Biochemist: The target is a winged helix-turn-helix transcriptional regulator from Staphylococcus, possibly just one domain: QLCNRTLKSKWVLDIIFQLKISSLSFMQLLENIDGINKRILSLTLKKLKNEDIIKLANTEDKKYYLSNYGDTIFLIICELGYWNKENF

The starting nanobody, numbered sequentially, is: QVQLVESGGGLVQAGGSLRLSCAASGFTFRIYIMAWYRQAPGKEREWVAAINYPGSMIKYADSVKGRFTISRDNAKNTVYLQMNSLKPEDTAVYYCYVFSLSDYWGQGTQVTVSA

Computed backbone of the complex, before any changes:
Amino acid sequence: QLCNRTLKSKWVLDIIFQLKISSLSFMQLLENIDGINKRILSLTLKKLKNEDIIKLANTEDKKYYLSNYGDTIFLIICELGYWNKENF
Amino acid sequence: QVQLVESGGGLVQAGGSLRLSCAASGFTFRIYIMAWYRQAPGKEREWVAAINYPGSMIKYADSVKGRFTISRDNAKNTVYLQMNSLKPEDTAVYYCYVFSLSDYWGQGTQVTVSA
């Protein structure tokens, strides 16, 4: 039950892609996502976590990763053609 | 069904350049993200670079930023990796990959960088 506006967010798509590659800490995501700041990243991660798209590892590394549902969302994003945006 | 055929590897001296190619077929090329991975002897396969269909989202591993360039020719269903300023630690088998199409790996192409 994914909100269409969530999937159209440039930063949401970038976060999901980054976490598909590997688990990443908050600071690693901040460094890897162009144009995002700490406030926007924090709010976006909170939303994605509340929607069970991502999880935060209960380890000293404090890395985010895609949940099983998040992996399914990545596939849906592919099938809907959202990665095929020229202004991404 | 999905086929990924890598080519362009070889032996090169440190500081040299190589261009890898990946011919892709058996899937809708325009909706999936393409990537390069590599695996050095005794190490786990690691991600190198990724590119979406129009080229508007391109990402690199920190170890290759500024030296490697991923690109694609969508008319030819082909993905490239231009590798410049090669170092011995870039020695690996390089694999083309398609995210979300399960375990579709090609045979890879060997890149060897001598000191």
């Amino acid at each position: 039950q994914l909100c269409n506006r969530t999937l159209k967010s440039k930063w949401v798509l970038d976060i999901i892609f980054q976490l598909k590659i590997s688990s990443l800490s908050f600071m690693q995501l901040l460094e890897n996502i162009d144009g995002i700041n700490k406030r926007i990243l924090s709010l976006t991660l909170k939303k994605l976590k509340n929607e069970d798209i991502i999880k935060l590892a209960n380890t000293e590394d404090k890395k985010y990763y895609l949940s099983n549902y998040g992996d399914t969302i990545f596939l849906i994003i592919c099938e809907l053609g959202y990665w095929n945006k020229e202004n991404f | 069904q999905v086929q990924l055929v890598e080519s362009g590897g070889g032996l090169v001296q440190a500081g040299g350049s190589l261009r890898l190619s990946c011919a892709a077929s058996g899937f809708t090329f325009r909706i999936y993200i393409m990537a390069w991975y590599r695996q050095a002897p005794g190490k786990e396969r690691e991600w190198v670079a990724a590119i979406n269909y129009p080229g508007s989202m391109i990402k690199y591993a920190d170890s290759v930023k500024g030296r490697f360039t991923i690109s694609r020719d969508n008319a030819k269903n082909t993905v490239y990796l231009q590798m410049n300023s090669l170092k011995p630690e870039d020695t690996a088998v390089y694999y083309c990959y398609v995210f979300s199409l399960s375990d579709y790996w090609g045979q890879g192409t060997q890149v060897t960088v001598s000191a």

Structural biologist: Every structure and effect on binding here is a computed estimate, not a measurement.

Biochemist: The first design has threonine in place of binder Ile31, aspartate for Asn52, glutamate for Tyr53 and arginine for Lys59. On the target, Ile31 grazes Cys78, Glu79 and Trp83, Asn52 hydrogen-bonds to Trp83's backbone, Tyr53 meets Asn84, and Lys59 salt-bridges to Asp14. What does this do to the complex's predicted strength?

Structural biologist: It weakens it greatly, leaving no reliable pose. Two added acids near the target's Glu86 may be unwelcome, but no single mutation can be blamed.

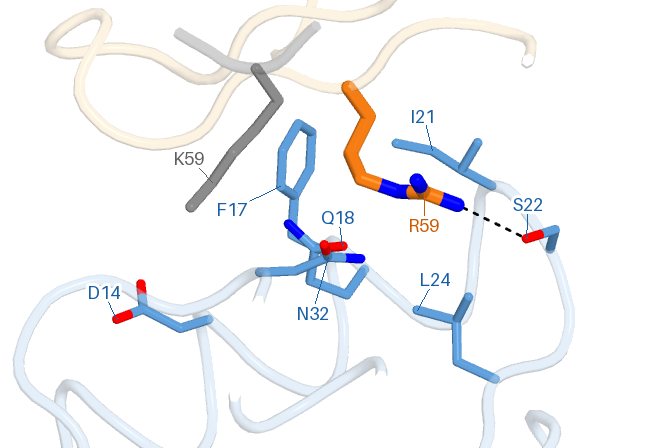
Arginine (orange) in place of Lys59 (gray), with target residues in blue, including Asp14, Phe17 and Gln18. These views use one predicted model apiece and draw its polar contacts as dashes; the description keeps to bonds found in a majority of the models.

Biochemist: Take lysine in place of Pro54, which rests on target Asn84 and Glu86, and tyrosine for Ser100, which lies against target Phe74 and Leu75. Does that sacrifice predicted strength?

Structural biologist: Yes, heavily, and the binder's placement becomes uncertain. Tyrosine may be too bulky where serine sits against the helix.

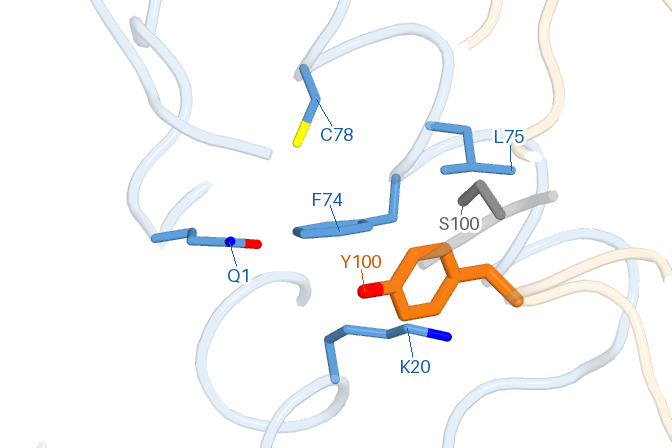
Tyrosine in place of Ser100, near target Phe74 and Leu75.

Biochemist: Characterise the predicted outcome of asparagine in place of Ile31, aspartate for Asn52, and tyrosine for both Pro54 and Ser100. The originals span the target from Phe74 to Glu86.

Structural biologist: Severely impaired binding, with no convincing complex. Asp52 and Tyr100 each recur from an earlier loss, making them suspects, though neither appears alone.

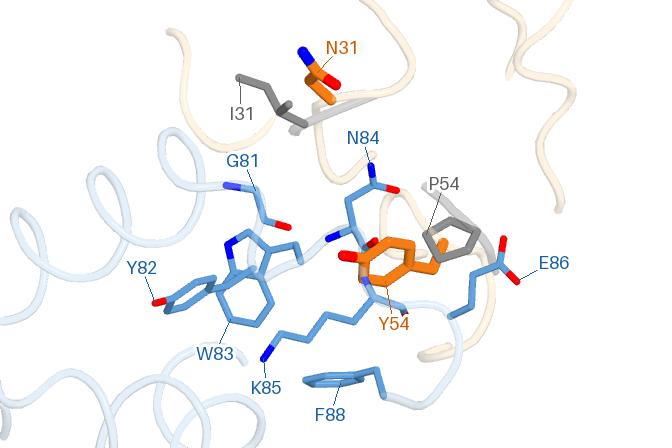
Tyrosine for Pro54 and asparagine for Ile31, overlaid on the parent's pose near target Trp83, Asn84 and Glu86.

Biochemist: Consider leucine in place of Asn52, threonine for Tyr53, histidine for Pro54 and tyrosine for Ser56. These CDR2 residues line target Trp83 through Glu86, with Ser56 hydrogen-bonding to Lys85's backbone. How does this fare against the parent sequence?

Structural biologist: About equally in the prediction, so the parent stays. Both CDR2 hydrogen bonds to that backbone go, but Leu52 still covers target Trp83, and Tyr56 lies on Lys85 and Phe88. Nonpolar contact may offset the lost bonds.

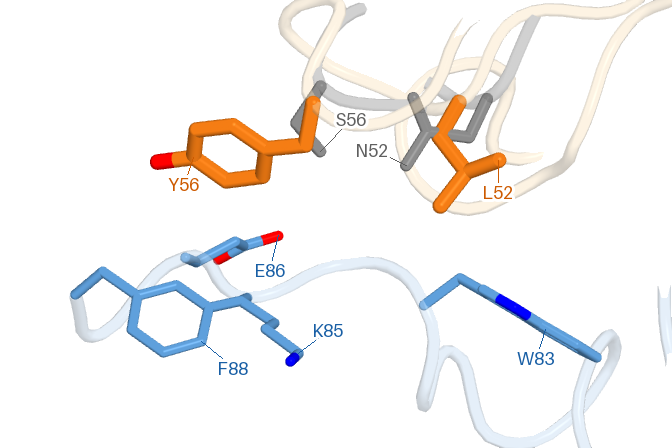
Tyrosine for Ser56 and leucine for Asn52, beside target Trp83, Lys85 and Phe88.

Biochemist: Could proline in place of Ile31, at the interface's edge, and glycine for Phe99, which nestles against target Phe17, Lys20 and Phe74, cost the binder some grip?

Structural biologist: Yes, the predicted grip loosens, and no dependable pose emerges. Glycine probably leaves that hydrophobic patch uncovered, and proline may also distort CDR1.

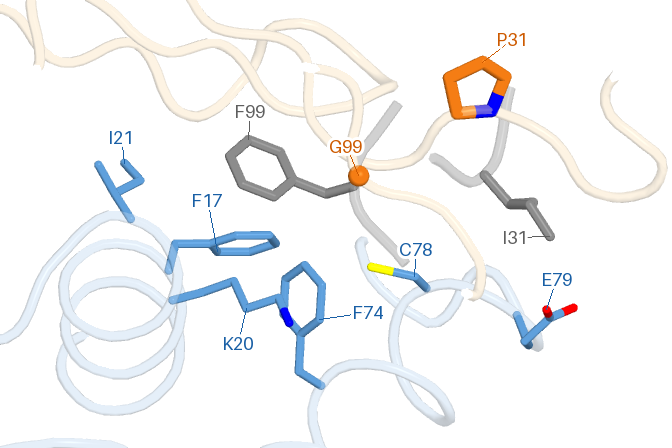
Glycine for Phe99 and proline for Ile31, with target Phe17, Lys20, Phe74 and Cys78.

Biochemist: Suppose we have glycine in place of Phe29, isoleucine for Arg30, and tyrosine for both Pro54 and Phe99. Phe29 has no steady partner, Arg30 brushes target Asn84, Pro54 meets Asn84 and Glu86, and Phe99 covers the Phe17 patch. Would this be a poorer binder?

Structural biologist: No, a better one by prediction, and it becomes the parent sequence. The pose shifts, and Asn52 loses its bond to target Trp83. Ile30 settles on target Gly81 and Tyr82, Tyr54 lies on Lys85, and Tyr99 retains Phe17, Lys20 and Phe74 while adding Cys78. Broader hydrophobic coverage may explain it, though the four mutations share the credit.

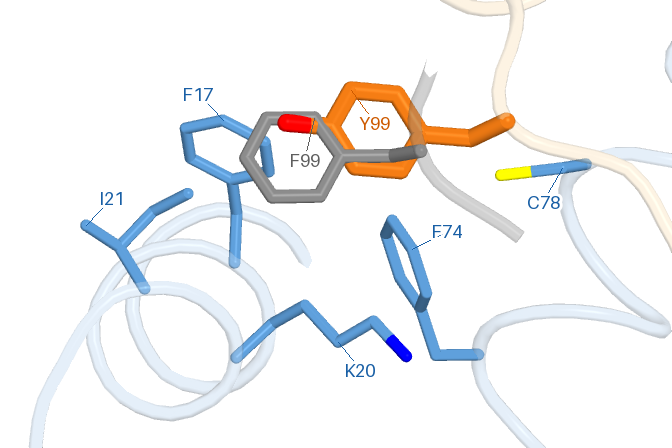
Tyrosine in place of Phe99, among target Phe17, Lys20, Phe74 and Cys78.

Biochemist: Now take valine in place of Ile30, phenylalanine for Tyr54, histidine for Tyr99 and arginine for Ser100. The first three hold those new contacts, and Ser100 now hydrogen-bonds to target Glu79. What happens to the complex's strength?

Structural biologist: It is predicted to fall sharply, with no trustworthy pose. Histidine may be too polar for the Phe74 patch, and arginine, despite complementing Glu79 in charge, may not fit.

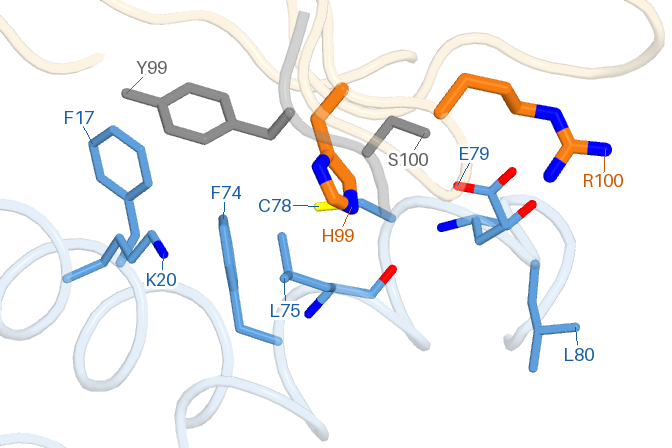
Histidine for Tyr99 and arginine for Ser100, overlaid on the parent's pose near target Phe74 and Glu79.

Biochemist: Does proline in place of Tyr54, which leans on target Lys85, sacrifice strength when paired with aspartate for Tyr99, on the hydrophobic patch?

Structural biologist: Yes, a great deal in the prediction, and the docking becomes unreliable. Proline served at 54 originally, so I suspect aspartate, which removes a ring and puts charge against a largely nonpolar surface.

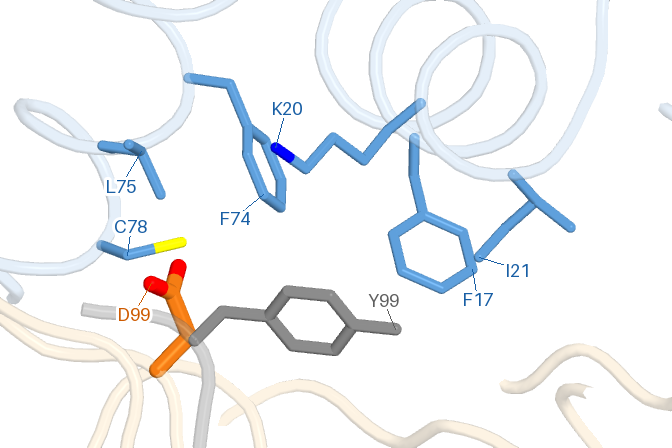
Aspartate in place of Tyr99, overlaid on the parent's pose beside target Phe17, Lys20 and Phe74.

Biochemist: Characterise the outcome of asparagine in place of Ile30, which contacts target Gly81 and Tyr82, with aspartate for Tyr54, against target Lys85.

Structural biologist: Essentially unchanged predicted binding, so the parent stands. Asn30 keeps the Tyr82 contact, and Asp54 forms a salt bridge with Lys85, perhaps compensating for the lost ring. Both positions evidently can take a polar residue.

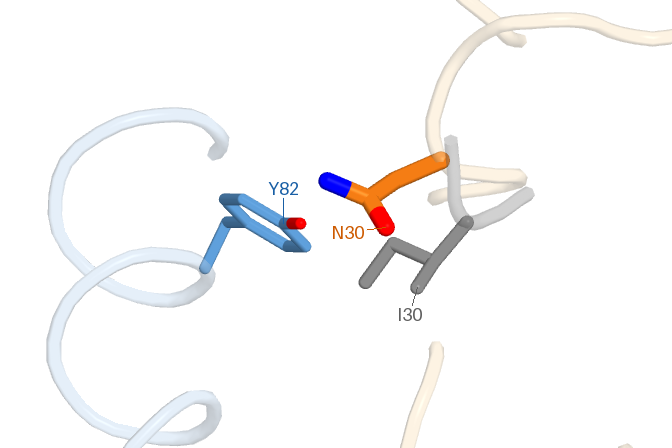
Asparagine in place of Ile30 beside target Tyr82, with the parent overlaid on the new pose.

Biochemist: How does valine in place of Ile33, with arginine for Ser102, compare with the parent? Ile33 touches target Phe17, Phe74 and Cys78, while Ser102 has no steady partner.

Structural biologist: It fares better in the prediction, and both mutations carry forward. Val33 keeps the two phenylalanines but drops Cys78, and Arg102 finds no lasting contact. Binder Lys59 gains target Gln18, and binder Lys65 hydrogen-bonds to target Asn32, but both also happen in the previous design without benefit. The contacts leave this gain unexplained.

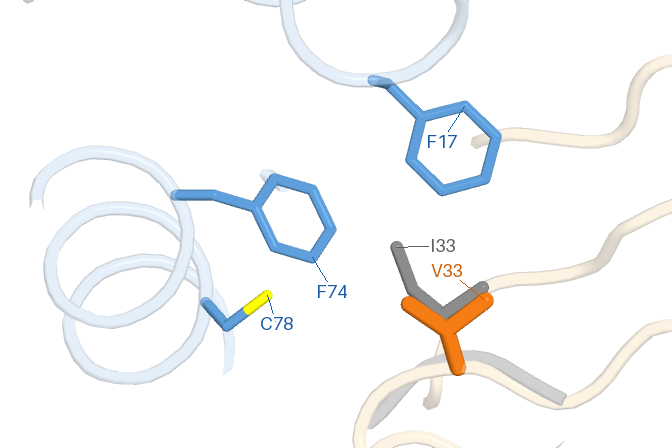
Valine in place of Ile33 near target Phe17, Phe74 and Cys78, with the parent overlaid on the new pose.

Biochemist: Consider threonine in place of Ile30, valine for both Tyr53 and Tyr54, and phenylalanine for Ser56. The first three touch target Tyr82, Tyr54 also bonding to its backbone and reaching Lys85, while Ser56 skims Glu86 and Phe88. Could the grip suffer?

Structural biologist: Yes, the modelled grip loosens greatly. Thr30 keeps target Tyr82, but Val54 reaches only Gly81, and Val53 and Phe56 hold nothing steadily. Binder Tyr99 also loses target Cys78. The valines are probably too short to replace the rings in this pose.

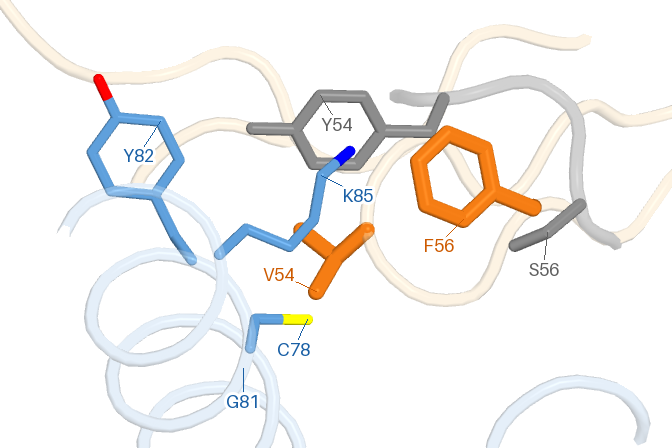
Valine for Tyr54 and phenylalanine for Ser56 near target Gly81, Tyr82 and Lys85, with the parent overlaid on the new pose.

Biochemist: Suppose valine stands in place of Asn52, and leucine replaces Tyr53. Asn52 now touches target Phe17 and hydrogen-bonds to Phe88's backbone, and Tyr53 rests on target Tyr82. Would the binder be poorer?

Structural biologist: Yes, far poorer as predicted, with no settled pose. A hydrogen bond donor and a ring both go. Yet an earlier design tolerates Leu52 with Thr53, so valine's branching or the shifted pose may matter.

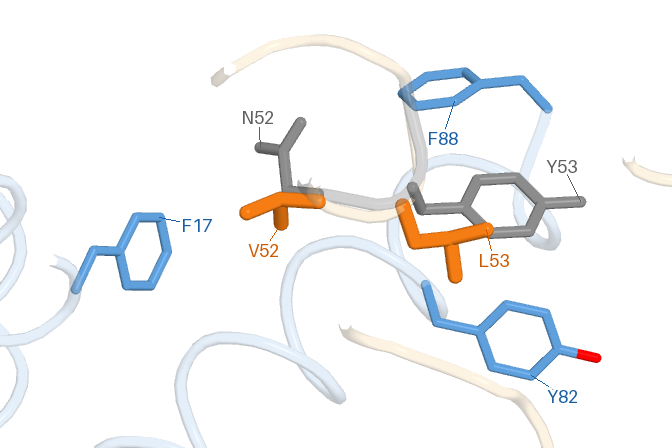
Valine for Asn52 and leucine for Tyr53, near target Phe17, Tyr82 and Phe88.

Biochemist: What do valine in place of Tyr32 and glutamine for Tyr53 do to the complex? Tyr32 stretches across target Leu75, Cys78, Glu79 and Tyr82, the last shared with Tyr53.

Structural biologist: They weaken it markedly in the prediction, leaving its geometry uncertain. Valine probably cannot span the helix face as tyrosine does, though Gln53 may contribute.

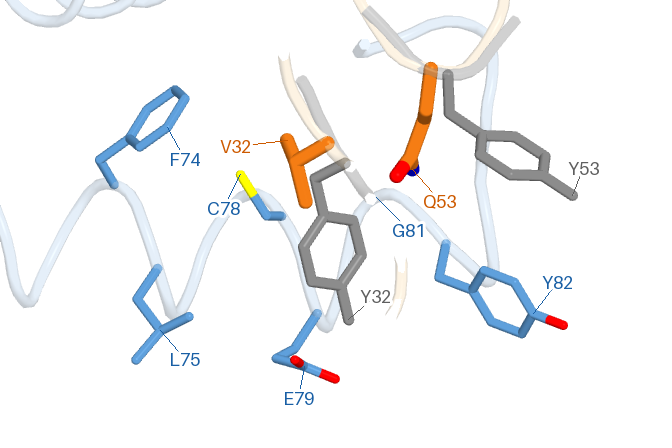
Valine for Tyr32 and glutamine for Tyr53, beside target Leu75, Cys78, Glu79 and Tyr82.

Biochemist: Take leucine in place of Ala50, phenylalanine for Tyr54, alanine for Ser56 and tyrosine for Leu101. On the target, Ala50 abuts Phe17 and Ile21, Tyr54 bonds to Tyr82's backbone, Ser56 skims Phe88, and Leu101 meets Leu75. Is strength sacrificed?

Structural biologist: Yes, predicted strength drops steeply, and no credible pose remains. Leucine may overfill alanine's space, and phenylalanine lacks tyrosine's hydrogen-bonding hydroxyl, but these effects cannot be separated.

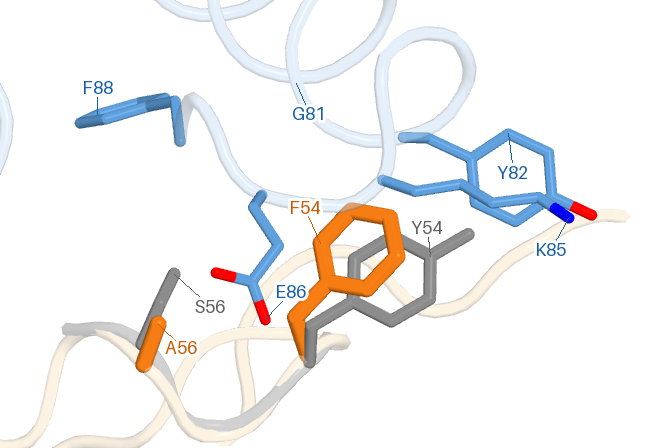
Phenylalanine for Tyr54 and alanine for Ser56, overlaid on the parent's pose near target Tyr82, Lys85 and Phe88.

Biochemist: Characterise asparagine in place of Tyr54, aspartate for Tyr97, phenylalanine for Tyr99 and isoleucine for Leu101. On the target, Tyr54 holds Tyr82 and Lys85, Tyr97 grazes Lys20, Tyr99 covers Lys20, Phe74, Leu75 and Cys78, and Leu101 touches Leu75.

Structural biologist: Greatly impaired predicted binding, without a well-defined complex. Phe99 sits comfortably in the starting design, so losing the rings at 54 and 97 may matter more. Offering target Lys20 an opposite charge does not rescue this combination.

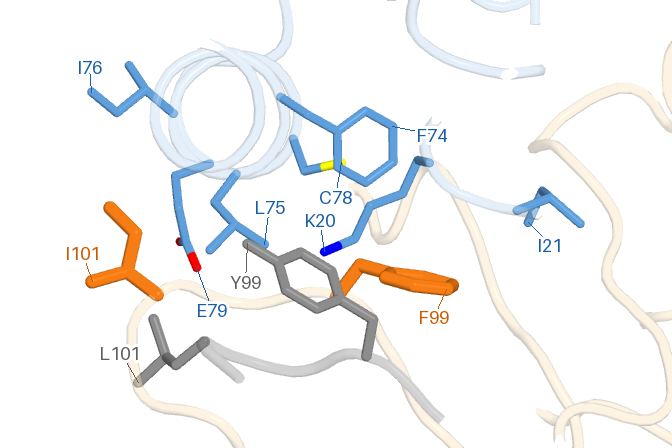
Phenylalanine for Tyr99 and isoleucine for Leu101, near target Lys20, Phe74 and Leu75.

Biochemist: How does threonine in place of Ser56, with tryptophan for Tyr97, fare against the parent? Ser56 only brushes target Glu86 and Phe88, as Tyr97 does target Lys20.

Structural biologist: Better, by prediction, and this becomes the parent sequence. Thr56 hydrogen-bonds to target Trp83's backbone and presses on Lys85 and Phe88, while Trp97 lies against Lys20. Binder Tyr54 gains target Trp83 and Asn84, and binder Tyr32 bonds to Glu79. Together these seem to outweigh the contacts that positions 30, 32 and 53 lose with target Tyr82.

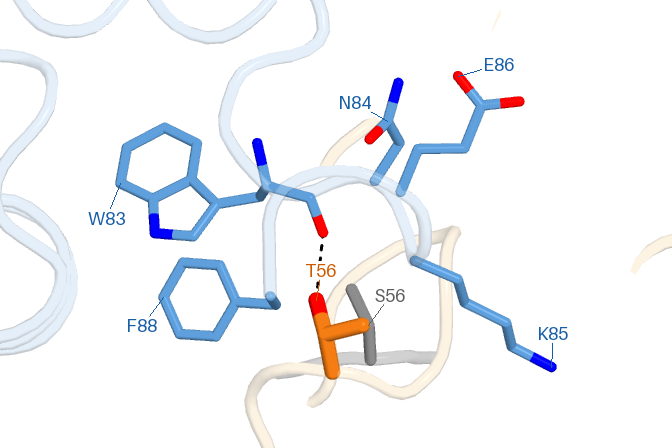
Threonine in place of Ser56, beside target Trp83, Lys85 and Phe88.

Biochemist: Could tyrosine in place of Trp97, which rests on target Lys20, and glutamine for Leu101, which skims target Leu75 and Glu79, cost some grip?

Structural biologist: No, the predicted grip stays about as before, and the parent is kept. Tyr97 merely grazes Lys20, and Gln101 remains peripheral. This hints that Thr56 drives the preceding gain, although a new salt bridge from binder Asp103 to target Lys20 may mask a loss.

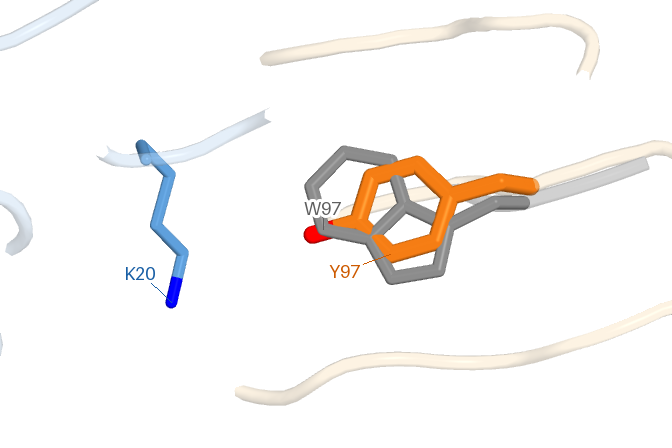
Tyrosine in place of Trp97, next to target Lys20.

Biochemist: Which design is best overall?

Structural biologist: The one carrying Gly29, Ile30, Val33, Tyr54, Thr56, Trp97, Tyr99 and Arg102, which has a confidently modelled interface and is predicted to bind far better than the start: QVQLVESGGGLVQAGGSLRLSCAASGFTGIIYVMAWYRQAPGKEREWVAAINYYGTMIKYADSVKGRFTISRDNAKNTVYLQMNSLKPEDTAVYYCWVYSLRDYWGQGTQVTVSA

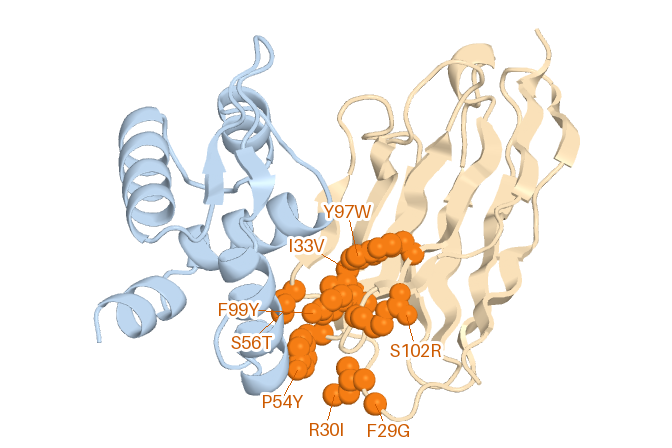
The final complex, with the target pale blue, the binder pale orange and side chains differing from the start as orange spheres.

Biochemist: So what does this target want from a binder?

Structural biologist: The predictions favor hydrophobic cover for its Phe17, Ile21 and Phe74, supplied by compact binder residues Val33 and Ala50, along with Tyr37, Trp47 and Met57. They favor aromatic rings at binder 32 and 99 against the helix bearing Cys78, with Tyr32 hydrogen-bonding to Glu79, and a ring at 97 beside target Lys20.

Along the target loop from Trp83 to Phe88, they favor binder Thr56 for backbone hydrogen bonding and Tyr54 for packing, though 54 can accept other residues. Binder Lys59 supplies positive charge for target Asp14, and binder Lys65 bonds to target Asn32.

They disfavor designs with tiny or polar residues at 99, bulk at 50 or 100, aspartate or valine at 52, or no ring at 32. Each of those comes with other mutations, so the individual warnings remain inferences.